# Mutational analysis of a nanobody interface with an XRE family regulator

The target was an XRE family transcriptional regulator from Pseudobdellovibrionaceae, possibly a single domain of the protein.

Target sequence: MTTARNKRPKYGLRQLEKDFGPLTFARLLESHRLAEDLTQSQLAKKLRISRQKLNDFEHGRRFPSLRMAADFAEALGEHAPTWVSVVIEEMLRREDLDFRVTLAG

Starting nanobody, numbered sequentially along the chain: QVQLVESGGGLVQAGGSLRLSCAASRRTSPFLTMAWFRQAPGKEREFVAKIIIYNGITTYGDSVKGRFTISRDNAEYLVYLQMDSLKPEDTAVYYCAAVHGFRASNSESSYSYWGQGTQVTVSS

All structures and binding outcomes described here were predicted by computation, and none was measured.

## CDR3 and the neighbouring CDR2 loop

With S107D in place, the binder was predicted to outbind the starting design, and this mutant became the parent. Neither serine nor aspartate at this CDR3 position made steady contact with the target, so the contacts did not explain the gain.

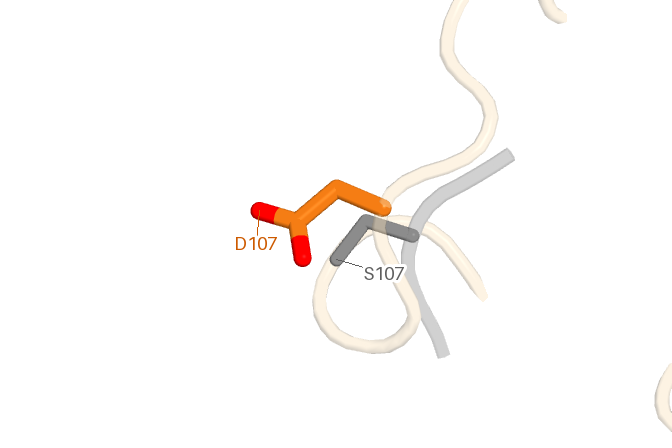
The S107D site, with no target residue near enough to draw; close-ups show old side chains in gray, new ones in orange and target residues in blue. The close-ups each come from a single predicted structure, whose polar contacts are dashed; the text follows the consensus of the predictions, so the two can differ.

With A104H introduced, the predicted affinity fell sharply. The binder's Ala104 had formed a backbone-to-backbone hydrogen bond with target Gly77, whereas histidine lost this bond and only grazed Gly77, Glu78 and His79. Binder Phe102 also left target Leu23. The ring may have fitted poorly against this target loop, and the mutation was dropped.

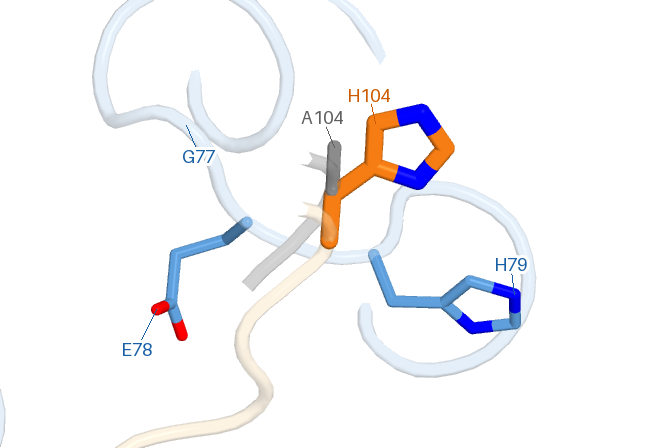
A104H beside target Gly77, Glu78 and His79.

The N55Y form of the binder was modelled to grip the target less tightly than the parent. In CDR2, Asn55 had hydrogen-bonded to target Thr82; tyrosine instead lay against Thr82, Ser85 and Val86. Its neighbour, binder Tyr54, lost both its contact with Val86 and its hydrogen bond to target Glu89, suggesting that the added packing did not repay the disturbance.

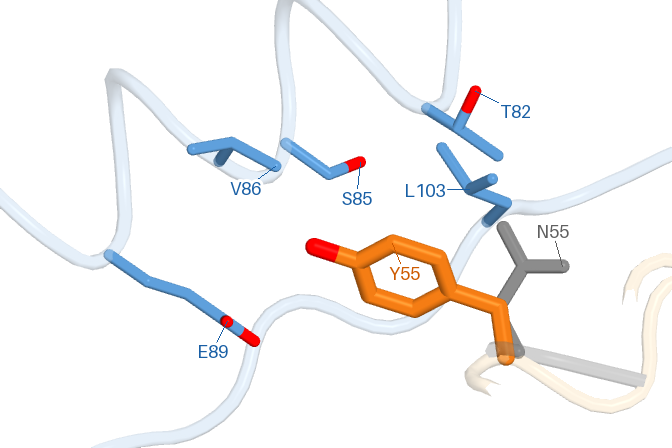
N55Y with target Thr82, Ser85, Val86, Glu89 and Leu103.

The model suggested that A104G left affinity lower than before. Glycine kept the backbone hydrogen bond to target Gly77, so the contacts offered no clear cause. Removing the methyl group may have made CDR3 more flexible, and alanine was retained.

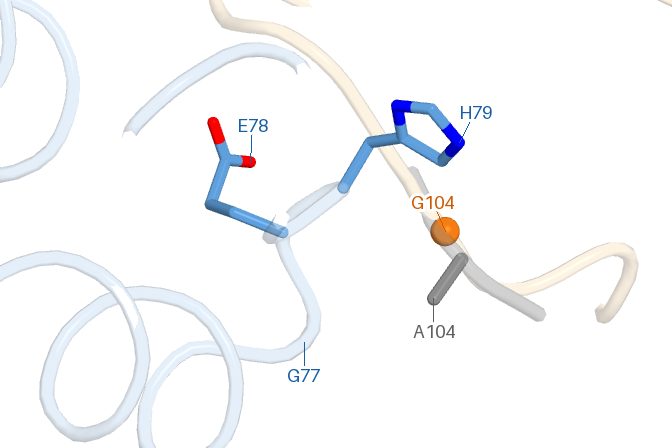
A104G beside target Gly77, Glu78 and His79.

## The CDR3 tip and the surrounding target helices

Binding was evaluated for R103G, which was predicted to hurt it severely. The binder's Arg103 had formed salt bridges with target Glu36 and Glu78, and glycine offered only a backbone hydrogen bond to Glu78. The pose shifted, and binder Phe102 and Ala104 lost their backbone pairing with target His79 and Gly77. Arginine thus seemed to help hold the whole loop in place.

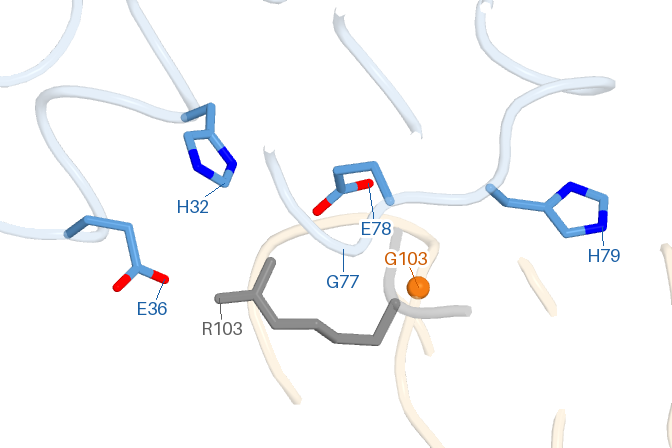
R103G with target His32, Glu36, Gly77, Glu78 and His79.

As far as predicted binding went, F102K was highly detrimental. The binder's Phe102 had rested against target Leu23, Leu28 and Thr82 while its backbone hydrogen-bonded to Glu78 and His79. The lysine mutant could not be placed on the target with confidence, plausibly because a charged side chain was ill suited to this largely nonpolar site.

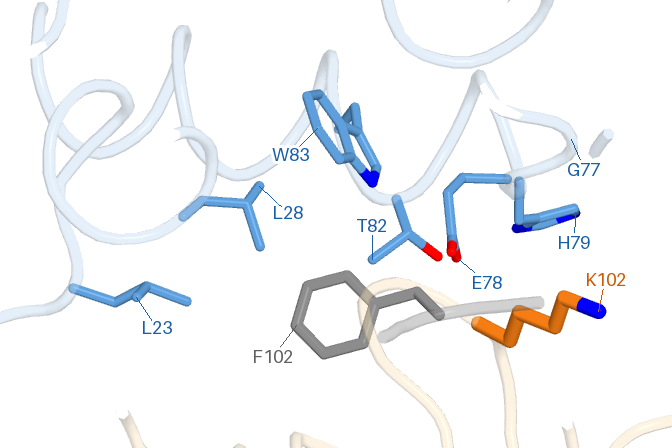
F102K among target Leu23, Leu28, Glu78, His79, Thr82 and Trp83.

With R103Y in place, the binder appeared in the model to underperform the parent by a wide margin. No reliable binding arrangement emerged, so tyrosine's contacts could not be described. Although large and capable of hydrogen bonding, it lacked the positive charge that had paired with target Glu36 and Glu78.

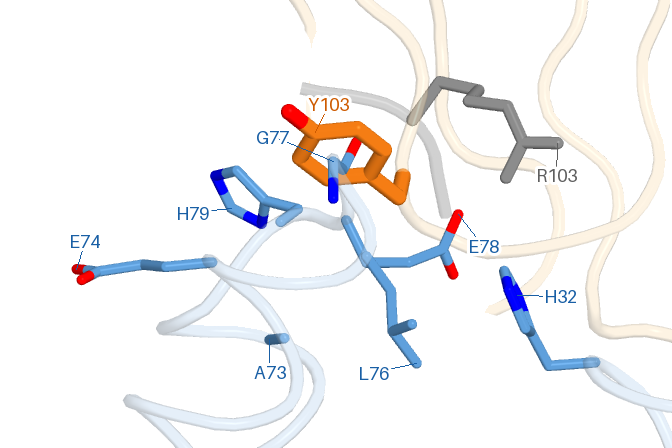
R103Y laid onto the parent's pose, near target His32, Leu76, Gly77, Glu78 and His79.

With Y54R, N55G and S110T introduced together, the computed affinity fell steeply. In CDR2, Tyr54 had contacted target Leu13, Leu23 and Val86 and hydrogen-bonded to Glu89. Arginine kept that packing, reached Thr82, hydrogen-bonded to Ser85 and formed a salt bridge with Glu89. Gly55, however, gave up the hydrogen bond to Thr82, while position 110 in CDR3 had no steady contact in either form. The loss could not be assigned to one mutation, but an attractive new charge pair evidently did not guarantee improvement.

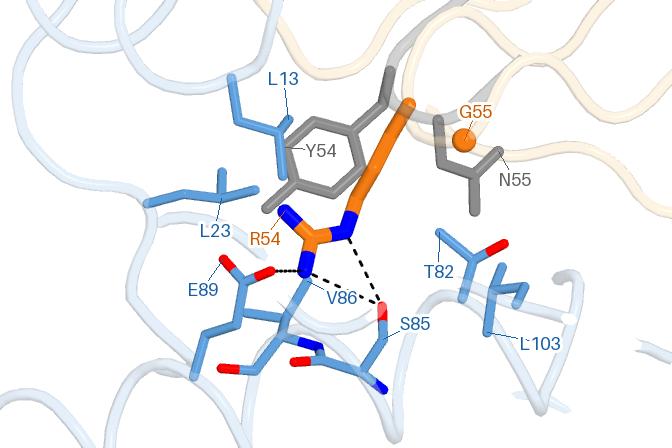
Y54R and N55G with target Leu13, Leu23, Thr82, Ser85, Val86 and Glu89.

The R103E form of the binder was expected to grip the target far less tightly. Glutamate lay against target Glu78 and His79 without either of arginine's salt bridges, and binder Ile52 and Ile57 lost their target contacts. Placing a negative charge beside two glutamates probably added repulsion to the lost attraction, and Arg103 remained in the parent.

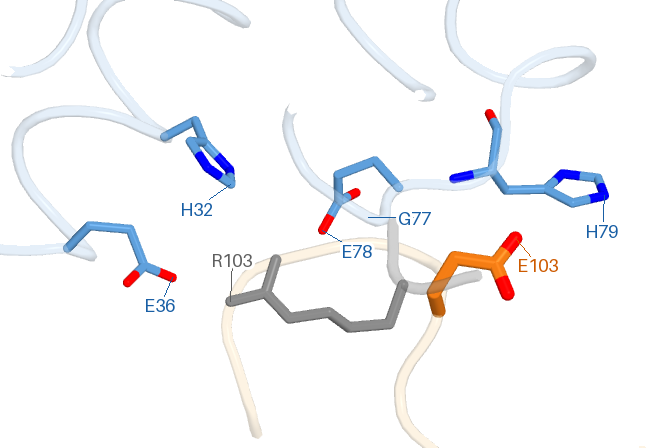
R103E with target His32, Glu36, Gly77, Glu78 and His79.

## CDR1 and the surface around target Leu28

The model suggested that F31I left affinity higher than before, and the mutant became the new parent. In CDR1, Phe31 had touched target Leu23 and Ser31; isoleucine touched Leu23 and Leu28. The smaller side chain may have settled more easily beside the leucines, although contacts also changed elsewhere, with binder Ile57 moving from target Leu103 to His79 and Thr102.

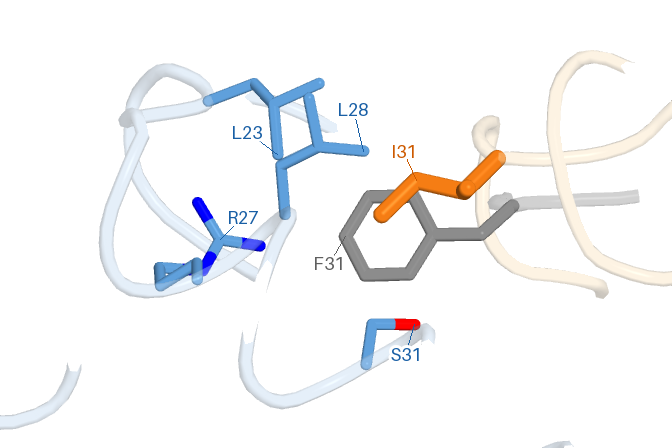
F31I with target Leu23, Arg27, Leu28 and Ser31.

Binding was next evaluated for F102L, which hurt it in the prediction. Leucine preserved both backbone hydrogen bonds and the packing against target Leu28 and Thr82, but exchanged Leu23 for Trp83. Binder Ile31 also lost both of its leucine contacts. Hydrophobicity alone therefore seemed insufficient, and the broader phenylalanine ring was kept.

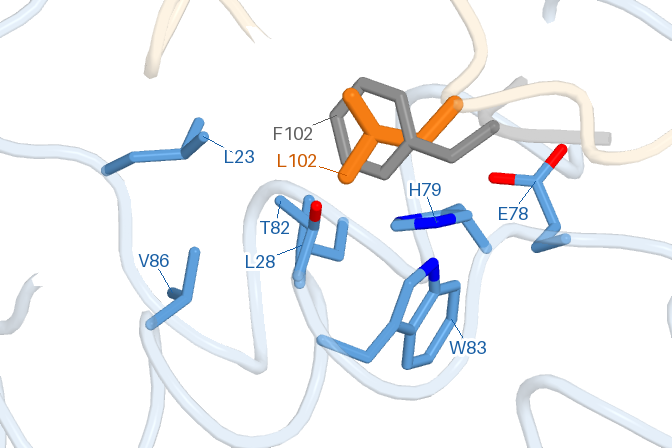
F102L among target Leu23, Leu28, Glu78, His79, Thr82, Trp83 and Val86.

For binding the target, the combination of R27K, I31Q and S105V was predicted to be beneficial, and all three were carried forward. The binder's Gln31 gave up isoleucine's contact with target Leu23 but stayed against Leu28, adding hydrogen bonds to the Leu28 backbone and to Ser31. Binder Pro30 now reached Leu23. Lys27 in CDR1 made no steady contact, whereas arginine had engaged target Tyr11 and formed a salt bridge with Asp19. Position 105 in CDR3 merely brushed target Gly77 in both forms. The glutamine hydrogen bonds offered a plausible explanation, but this mutant did not isolate them.

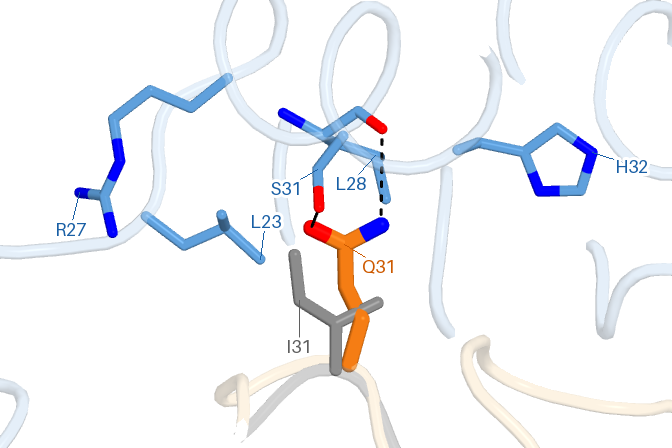
I31Q with target Leu23, Arg27, Leu28, Ser31 and His32.

## The CDR1 and CDR3 contacts on either side of binder Phe102

With A104Q in place, the binder appeared computationally to match the parent, which was left unchanged. Glutamine retained alanine's backbone hydrogen bond to target Gly77 and its contact with Glu78, and additionally reached His79. Size alone was therefore unlikely to explain the earlier histidine result; a flexible side chain could apparently be accommodated with the backbone pairing intact.

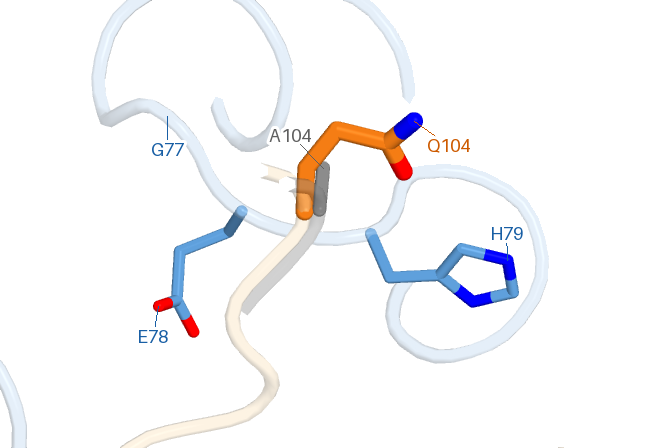
A104Q beside target Gly77, Glu78 and His79.

With Q31F introduced, the predicted affinity dropped markedly. The restored phenylalanine lay against target Leu23 and Arg27, losing glutamine's Leu28 contact and both hydrogen bonds, while binder Pro30 left Leu23. This single mutation showed that the model preferred glutamine to the original ring in this parent, although it did not compare glutamine with isoleucine.

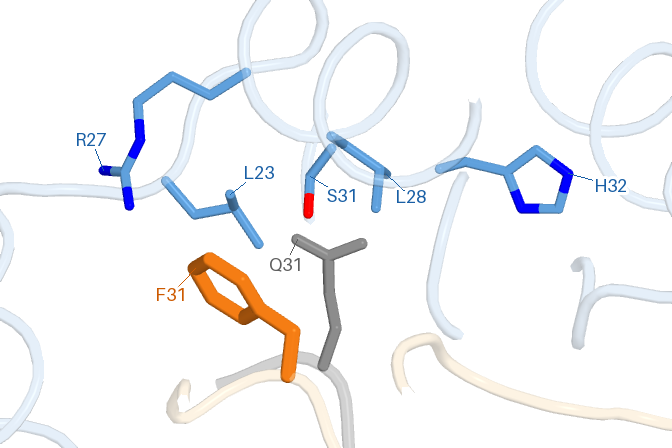
Q31F with target Leu23, Arg27, Leu28, Ser31 and His32.

The R103I form of the binder was modelled to hold the target much more weakly. Isoleucine only skimmed target Gly77, Glu78 and His79, both salt bridges disappeared, and the pose shifted. Like glycine, tyrosine and glutamate, it presumably fell short because it could not supply a positive charge to the acidic pair.

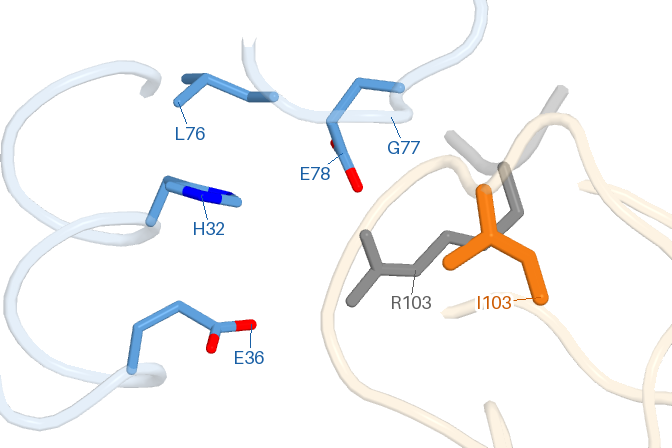
R103I with target His32, Glu36, Leu76, Gly77 and Glu78.

## The interface rim and the CDR2–CDR3 core

The model suggested that S29D, I52P and V105A together left affinity far lower than before. In the parent, binder Ser29 in CDR1 had lightly touched target Leu16 and Ser31, Ile52 had rested against His79, and Val105 had grazed Gly77. The mutant yielded no dependable pose. Proline might have distorted CDR2, or aspartate might have been unwelcome near Leu16, but their effects were not separated.

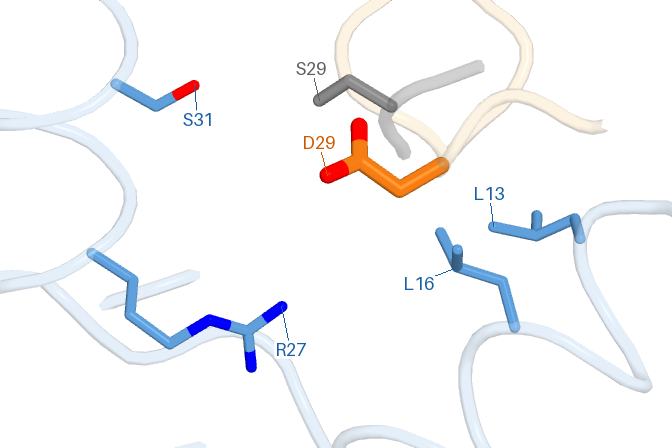
S29D laid onto the parent's pose, near target Leu13, Leu16, Arg27 and Ser31.

Binding was evaluated for the reversion V105S, which was predicted neither to help nor to hurt, so valine stayed. Both residues made only marginal contact with target Gly77. The earlier gain from the combined mutation therefore probably came from R27K, I31Q or both.

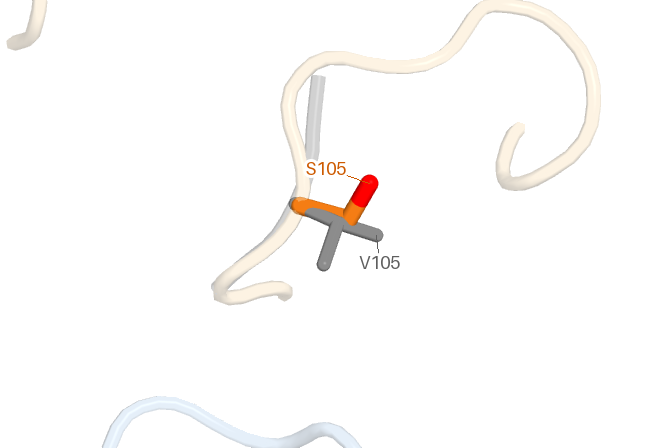
The V105S site, with no target residue near enough to draw.

As far as computed binding went, Y54N, G101H and F102H were together strongly detrimental. The binder adopted a different pose, in which Asn54 touched target Phe20 in place of tyrosine's contacts with Leu23, Val86, Glu89 and Arg100. His101 lay against target Leu23 and Leu28, where glycine had only brushed Glu78. His102 moved to target Leu13, Leu16, Glu17 and Leu23, hydrogen-bonding to Glu17 but losing the backbone bonds to Glu78 and His79. Replacing two central aromatic residues may have undone the original arrangement, though no single mutation could be blamed.

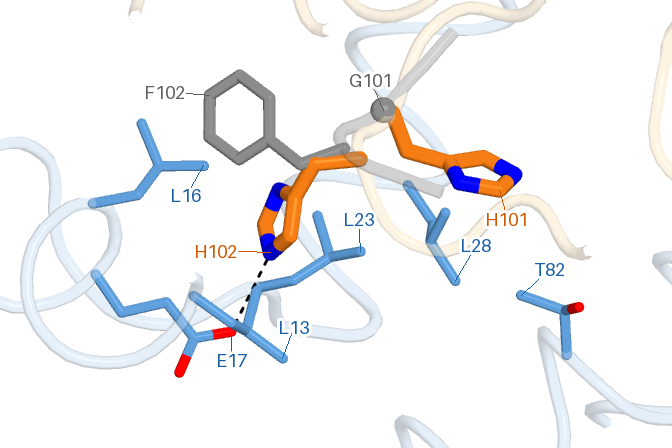
F102H and G101H with target Leu13, Leu16, Glu17, Leu23, Leu28 and Thr82, with the parent laid onto the new pose.

## The overall interface

The best design carried R27K, F31Q, S105V and S107D relative to the start. It was predicted to bind far better than the starting nanobody, and its interface was modelled with confidence.

Final sequence: QVQLVESGGGLVQAGGSLRLSCAASRKTSPQLTMAWFRQAPGKEREFVAKIIIYNGITTYGDSVKGRFTISRDNAEYLVYLQMDSLKPEDTAVYYCAAVHGFRAVNDESSYSYWGQGTQVTVSS

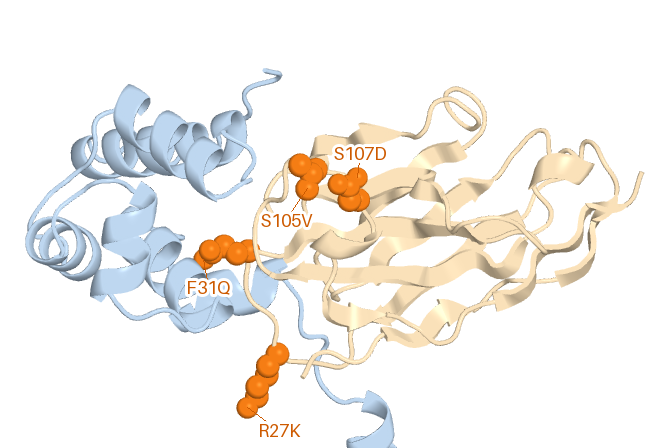
The final complex, with the target in pale blue, the binder in pale orange and side chains that differ from the start as orange spheres.

The predictions favored a binder anchored through CDR3. Position 103 called for arginine to pair with target Glu36 and Glu78, and position 102 for phenylalanine against target Leu23, Leu28 and Thr82. Position 104 accepted alanine or glutamine, both of which kept the backbone bond to target Gly77. In CDR1, glutamine or isoleucine was preferred to phenylalanine at position 31, with glutamine hydrogen-bonding to target Leu28 and Ser31. In CDR2, the favored designs kept Asn55 bonded to target Thr82 and Tyr54 against Leu23, Val86 and Glu89, although Tyr54 was never mutated alone. Aspartate at binder position 107 was favored without an evident contact, while position 105 accepted serine or valine equally.

The predictions argued against removing or reversing the charge at binder position 103, putting lysine or leucine at 102, using histidine or glycine at 104, and placing an aromatic ring at 31 or 55. New contacts generally did not compensate when they came at the expense of the central salt bridges, hydrogen bonds or nonpolar packing.